# Side-chain swaps in a minibinder against an RNA 2',3'-cyclic phosphodiesterase

The target was an RNA 2',3'-cyclic phosphodiesterase from Janthinobacterium, possibly one domain of it. Its site comprised several strands, a short helical segment and the surrounding loops, with a mixture of aromatic, polar and charged residues.

Target sequence: MSPDTHCPRLFYALWPDAATRAALAAWQARLQGKPVRVDKLHLTLAFLGQRPASDLPALLAILAQLPARPMPLLFDHASHFTQLALAWAALAQPSPALLDLRAACMRSLAQQGLAPRFEHDRFTPHVTLARQAPPPASQDFAPIAWQADELVLVESLKSSGDYRIVASRKLT

Starting binder, a 78-residue minibinder: MSKKKNSKKSKEYEKEFDKELEKLKKKFKKAIKNGGSKKEFEDLYDDLADAFYQFQGRESKDSREFVKEIIKQIKKLQ

Backbone model:
Amino acid sequence: MSPDTHCPRLFYALWPDAATRAALAAWQARLQGKPVRVDKLHLTLAFLGQRPASDLPALLAILAQLPARPMPLLFDHASHFTQLALAWAALAQPSPALLDLRAACMRSLAQQGLAPRFEHDRFTPHVTLARQAPPPASQDFAPIAWQADELVLVESLKSSGDYRIVASRKLT
Amino acid sequence: MSKKKNSKKSKEYEKEFDKELEKLKKKFKKAIKNGGSKKEFEDLYDDLADAFYQFQGRESKDSREFVKEIIKQIKKLQ
């Protein structure tokens, strides 16, 4: 019995291209811990949590309508979330375009009555690289220049641990 | 006024996270008692990470030590 409990667990993200994934995988090889699968690497724009499927049309419309253009992102060091033992790729400096995209996303969600229940005002852009990881032993990482141009709505499939791309938008 | 609203939201996050943290600690103790597998402890780690993201988990010594205990079991059961 699970009619209303079949709620997809969703997030918006920037989705790396193959070259960026390969560069991030090279960073993963220099880290300890359990590497995130290369096909799951992403930069989360907004975590939505579990949502009734009836929210999907509005979420898809937001994806299509967000004022976004391709943006350069530069990762130049790894950082560590000690609370969760996570190692992640960090940006060289704040990306105004990315911060604006995040803000626009949050505004659009709020206008549709879809803002996350536990809304907060902090956004630290990152790509998680390894779980169960100690702090990075060194910072000898070749910087990664990523021209981010794919925005996605993703379902996280807890039972399989897979991600399913619900919809993708190429930024131009 | 916005500080009061933020404080109320912060208390909601802490309350929901604390509930999930206590639930996961009970599962951990049961897994220790029953000789749990490496996968069971890996699942606990993943569930704790999900709780951090879902409930905007707050940094605490208690949760940090719990993460260390889970990882210790995973490494022990290699």

All structures and outcomes were computed, and none was confirmed by experiment. Each variant was made from, and compared with, the best design so far, called the template. Swaps are always in the binder, and the partners they contact are always target residues.

## The second helix and its neighbours

In Y45F+A49V+D50Q, the original Tyr45 had hydrogen-bonded to the target backbone at Leu84, Ala85 and Gln132, Ala49 had touched Leu84, and Asp50 had paired with Arg9. The predicted verdict was an impaired binder. No reliable pose emerged, so loss of the tyrosine hydroxyl was only one possible cause.

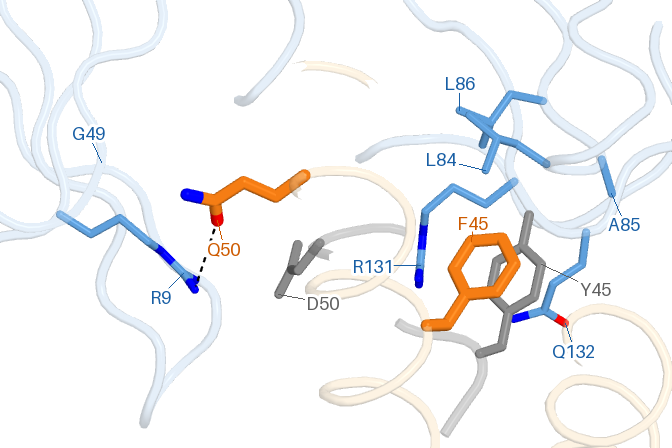
Y45F and D50Q near target Arg9, Leu84, Ala85 and Gln132, with old side chains gray, new ones orange and target residues blue. The close-ups each come from a single predicted structure, whose polar contacts are dashed; only those that persist from model to model count as bonds in the text.

Y45L+I71H replaced the same tyrosine and Ile71, which had rested on Gln132 from the third helix. The model suggested much lower affinity. Again the binder could not be placed with confidence; leucine offers neither the ring nor the hydroxyl of tyrosine.

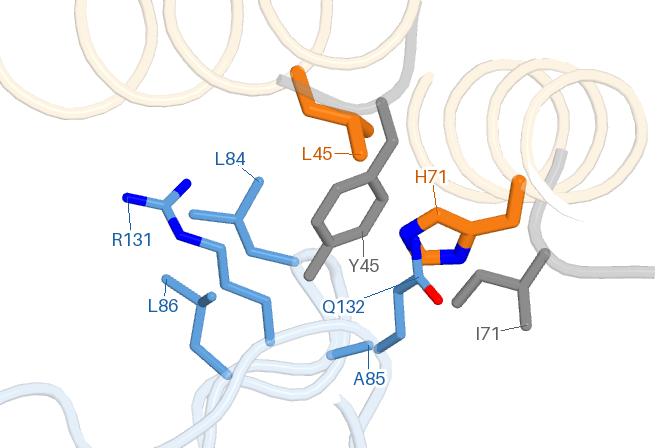
Y45L and I71H beside target Leu84, Ala85, Arg131 and Gln132.

K39Q+Y53F changed Lys39, which had no stable partner, and Tyr53, which had only grazed Phe47, Leu84, Leu86, His126 and Thr128. The modelled hold became far tighter, and this variant became the template. In a shifted pose, Gln39 met Ser160 and Gly161, while Phe53 nestled among Phe81, Leu86, Trp88, Thr124 and His126, its backbone bonding to Thr124. Removing the hydroxyl probably let the ring enter this largely nonpolar pocket, although neither swap was tested alone.

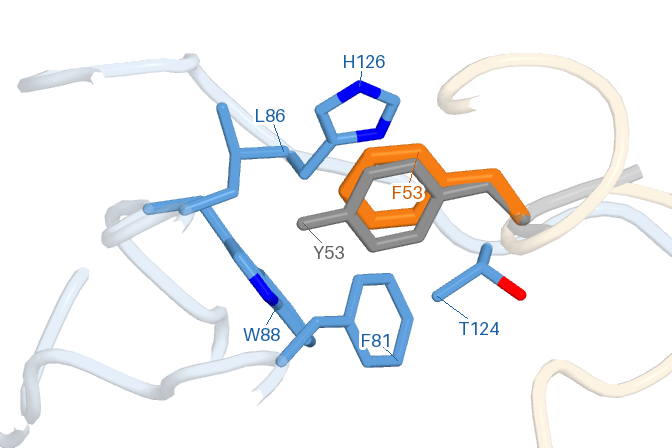
Y53F among target Phe81, Leu86, Trp88, Thr124 and His126, with the old binder laid onto the new pose.

F53Y+Q54Y altered that pocket residue and Gln54, which had touched Phe118 and made a backbone hydrogen bond with Arg122. The pair was predicted to reduce affinity. The pose moved and both tyrosines lay against Phe47, consistent with the pocket excluding a hydroxyl.

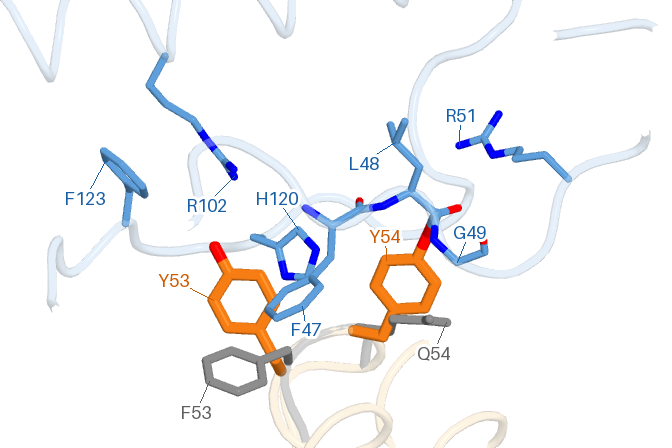
F53Y and Q54Y near target Phe47 and His120, with the old binder laid onto the new pose.

E16L+Q39R+F53L replaced Glu16, near the like-charged Glu119, along with Gln39 on the Ser160 loop and Phe53 in the pocket. The computed result was a severely impaired binder. Leu16 reached Phe118 and Arg39 bonded to the Ser160 backbone, but Leu53 retained only Phe81 and His126. An underfilled pocket probably outweighed the gains.

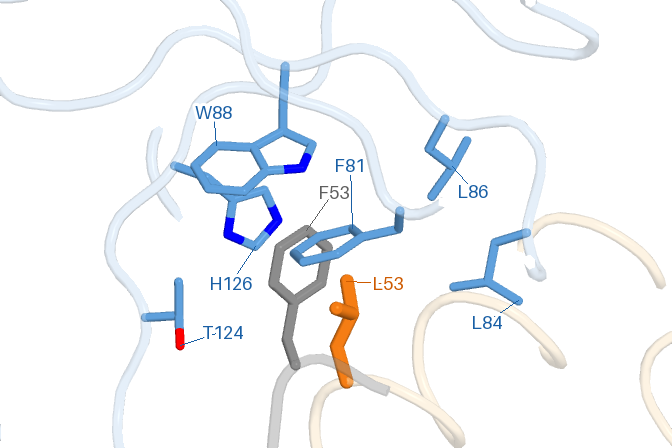
F53L with target Phe81, Leu86, Trp88 and His126.

## The pocket and its rim

Q39F+F52Y changed the contact with Ser160 and Gly161, together with Phe52, which had covered Phe81, Gln83 and Leu84. The model left affinity about where it was, and the template was retained. Phe39 added Ser159 and Tyr52 hydrogen-bonded to Gln83, so both positions seemed to tolerate these rings without profiting from them.

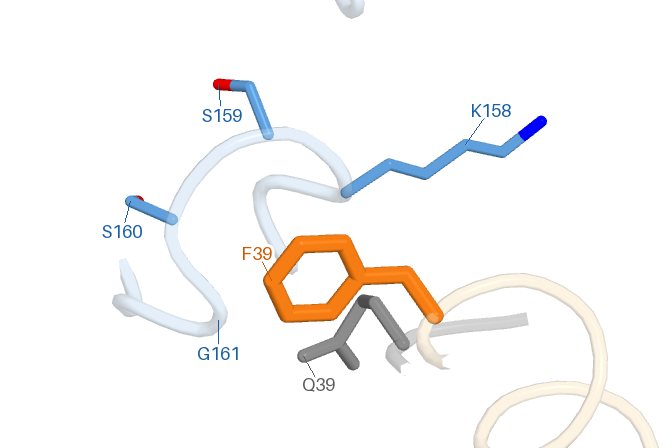
Q39F beside target Ser159, Ser160 and Gly161.

Y13R+F52G+Q54A removed Tyr13 from His120, Asp121 and Arg122, Phe52 from the pocket rim, and the Gln54 side chain from Phe118. The predicted hold was looser. Arg13 sat near the like-charged Arg122, Gly52 made little contact, and Ala54 still touched Phe118. Charge repulsion or a glycine-weakened helix may have been responsible.

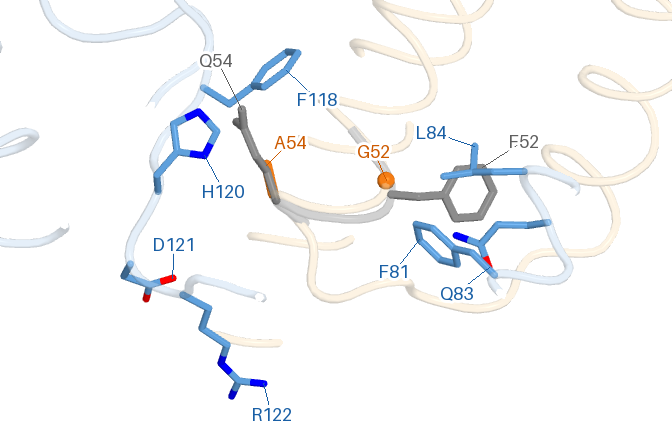
Q54A and F52G with target Phe81, Leu84, Phe118 and Arg122.

F52M+F53I replaced both the ring on the rim and the ring in the pocket. It was predicted to reduce affinity sharply. No dependable pose was found; β-branched isoleucine was plausibly a poor substitute for a flat ring.

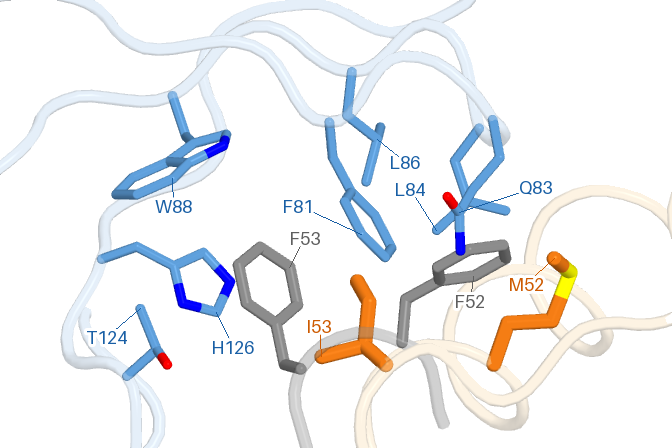
F53I and F52M near target Phe81, Leu84, Leu86 and Trp88.

E16K+F53Y+Q54E reversed the charge near Glu119 and changed the pocket residue and its neighbour on Phe118. The predicted verdict was a greatly impaired binder. The pose shifted, Lys16 found no lasting partner, and Tyr53 and Glu54 merely brushed the target. Tyrosine again appeared unable to occupy the pocket.

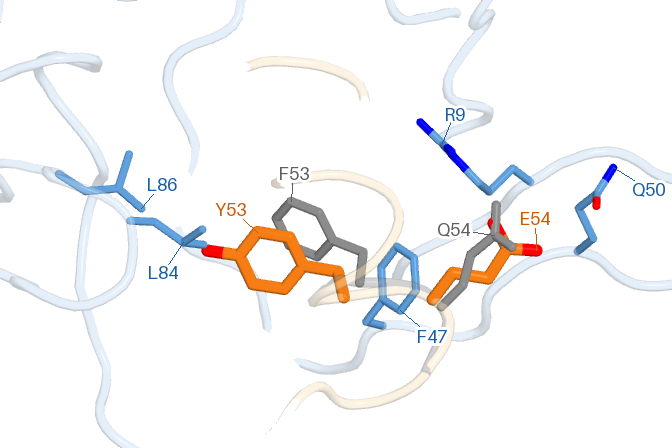
F53Y and Q54E near target Phe47, Leu84 and Leu86, with the old binder laid onto the new pose.

D50Q+F52A changed Asp50, by then lying on Phe47, and the ring covering Phe81, Gln83 and Leu84. The model suggested higher affinity, and both swaps were carried forward. Gln50 stayed on Phe47, Ala52 touched only Phe81, and binder Glu42 gained a salt bridge and a backbone hydrogen bond with Arg131. A neutral amide may suit the aromatic surface better than a carboxylate, and alanine may have eased seating while preserving the helix.

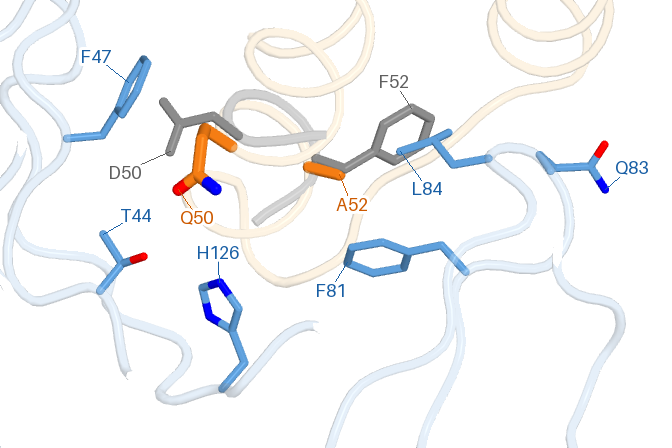
F52A and D50Q with target Phe47, Phe81, Gln83 and Leu84.

## The binder loop and polar contacts

F55E+G57Y+E59K replaced Phe55 on Phe118, Gly57 at the edge of Phe81, and Glu59, which had hydrogen-bonded to the backbone of Thr82, Gln83 and Leu84. The modelled hold was much looser. None of the new residues made substantial contact. Lysine cannot accept hydrogen bonds from backbone amides as glutamate can, and the loss of aromatic packing probably added to the cost.

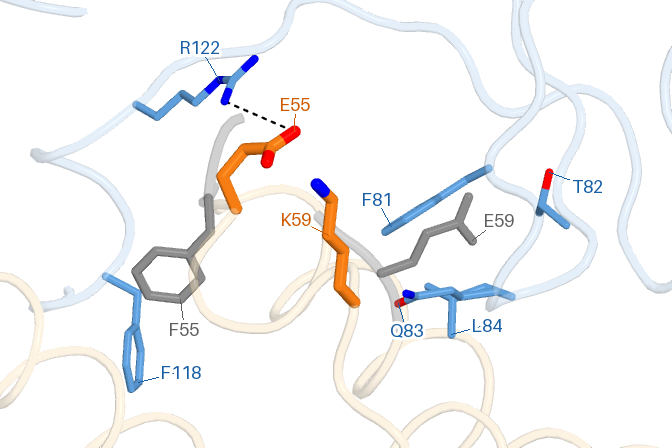
E59K and F55E near target Thr82, Gln83, Leu84 and Phe118.

E20V+R64N changed Glu20, which had paired with Arg117 and touched Phe118, and Arg64, which had rested on Gln83. It was predicted to reduce affinity. Asn64 kept its contact whereas Val20 had none, pointing to the lost salt bridge as a possible cause.

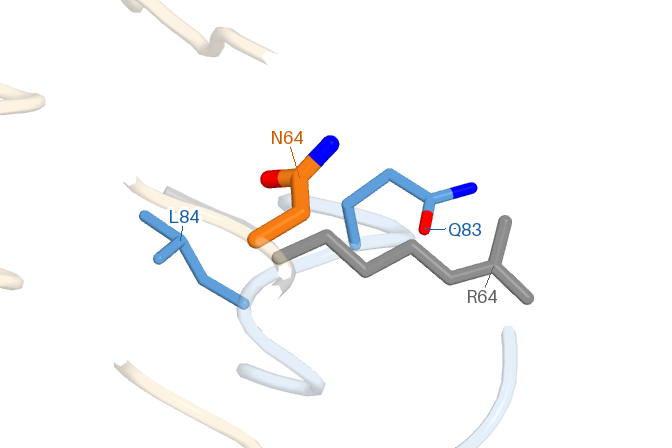
R64N beside target Gln83 and Leu84.

Y45Q+E59N replaced two residues that had bonded to the target backbone around Leu84. The computed result was a far weaker binder. Gln45 only leaned on Arg131, and Asn59 had no persistent partner. Both side chains were polar but probably too short to reproduce those bonds.

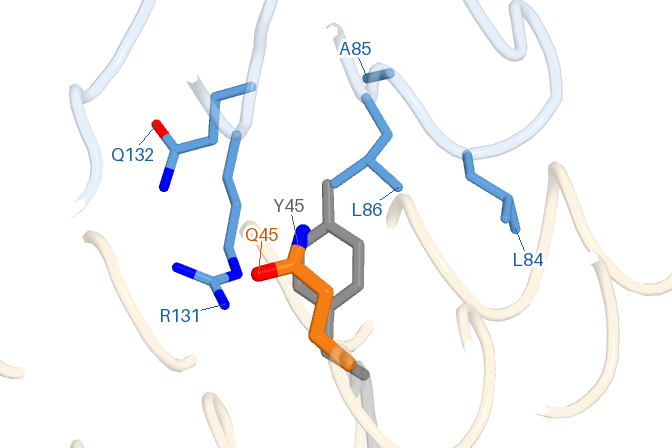
Y45Q with target Leu84, Ala85, Arg131 and Gln132.

F53L+G57V changed the pocket ring and the loop glycine near Phe81. The model suggested much lower affinity. Val57 made a backbone hydrogen bond to Gln83, but Leu53 again reached only Phe81 and His126, apparently leaving the pocket partly empty.

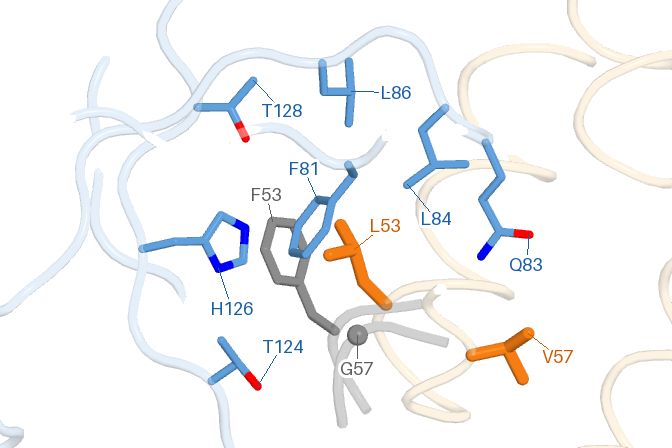
F53L and G57V near target Phe81, Gln83, Leu86 and His126.

E42D+Y45F+Q50I altered Glu42, which had bridged Lys34 and Arg131, the backbone-bonding Tyr45, and Gln50 on Phe47. The predicted hold loosened. Asp42 kept only the Arg131 salt bridge, Ile50 stayed on Phe47, and Phe45 packed against Leu84, Leu86 and Arg131 without hydrogen bonds. Packing seemingly did not make up for the lost polar contacts.

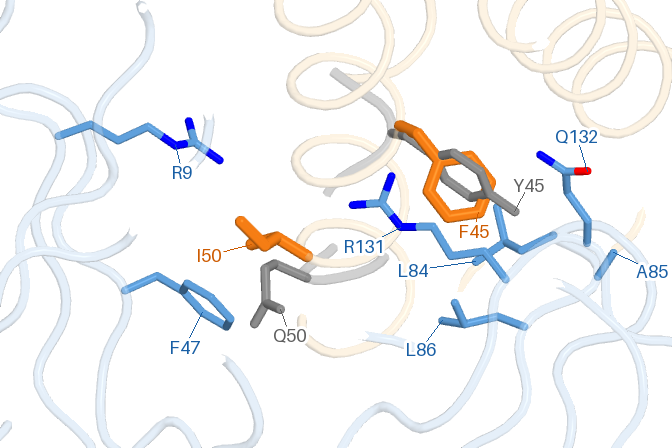
Y45F and Q50I with target Phe47, Leu84, Leu86 and Arg131.

## The face toward the target's Phe118 loop

D46E+Q54A+F55Y changed Asp46, paired with Arg9, and Gln54 and Phe55, both on Phe118. It was predicted to enhance affinity and became the template. Glu46 paired with Arg131, Ala54 touched Phe118 and Asp121 and bonded backbone to backbone with Arg122, and Tyr55 spread over Phe118, His120 and Asp121. Binder Gln50 also gained a hydrogen bond to His126. The small alanine may have let the loop approach, but the three contributions could not be separated.

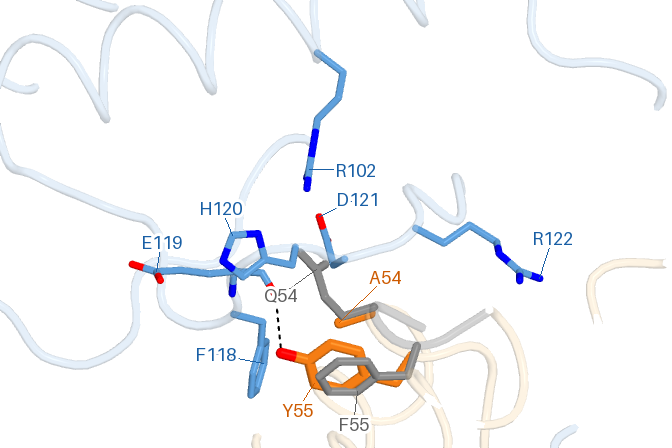
Q54A and F55Y against target Phe118, His120, Asp121 and Arg122.

F53M+A54F replaced the pocket ring and the alanine against that loop. The predicted verdict was a strongly impaired binder. Met53 touched only Phe81 and His126, and Phe54 lay on Phe47 without the Arg122 bond. Poor pocket filling and excess bulk beside the loop were both plausible causes.

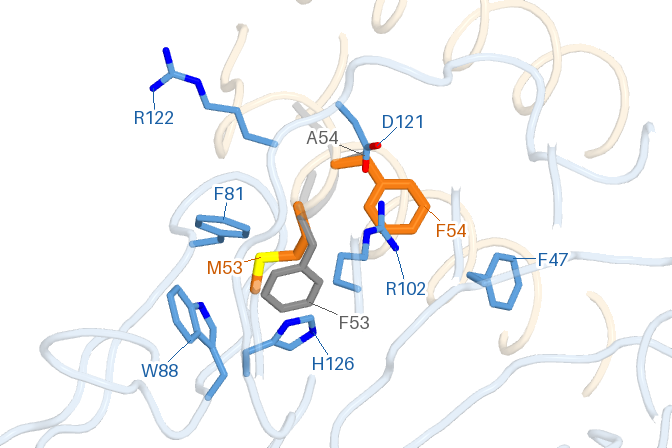
F53M and A54F near target Phe47, Phe81, Trp88, Arg122 and His126.

## The complete interface

The best design carried K39Q+D46E+D50Q+F52A+Y53F+Q54A+F55Y. It was predicted to bind far better than the starting binder, with a confidently modelled interface.

Final sequence: MSKKKNSKKSKEYEKEFDKELEKLKKKFKKAIKNGGSKQEFEDLYEDLAQAAFAYQGRESKDSREFVKEIIKQIKKLQ

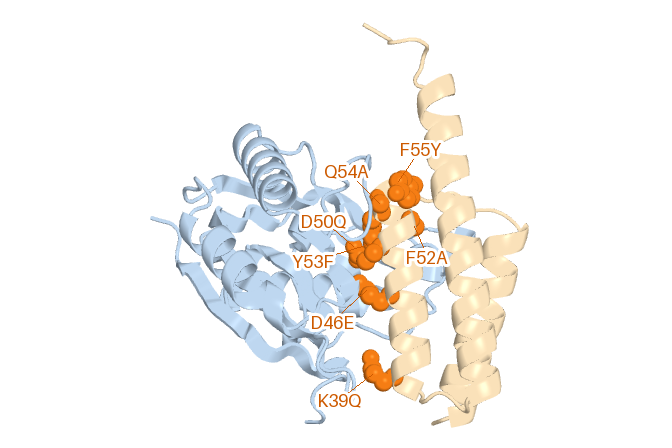
The final complex, with the target pale blue, the binder pale orange and side chains that differ from the start as orange spheres.

Although swaps were never tested singly, the predictions most consistently favored binder Phe53 in the target pocket of Phe81, Leu86, Trp88, Thr124 and His126. Every variant placing tyrosine, leucine, isoleucine or methionine there fared worse. They also favored binder Tyr45 and Glu59, whose hydroxyl and carboxylate bonded to the target backbone in and around the Thr82 to Ala85 segment.

Around these anchors, the favored binder had alanine at 52 and 54, neutral glutamine at 50, and an aromatic ring at 55 against the target's Phe118 loop. Its acidic residues at 42, 43, 46 and 47 complemented target Arg131 and Arg9, while position 39 appeared permissive. The predictions argued against shortening the side chains at binder positions 45 and 59 and, less clearly, against bulky rings at 54, glycine at 52, replacing Gly57 or Glu20, and positive charge beside target Arg122.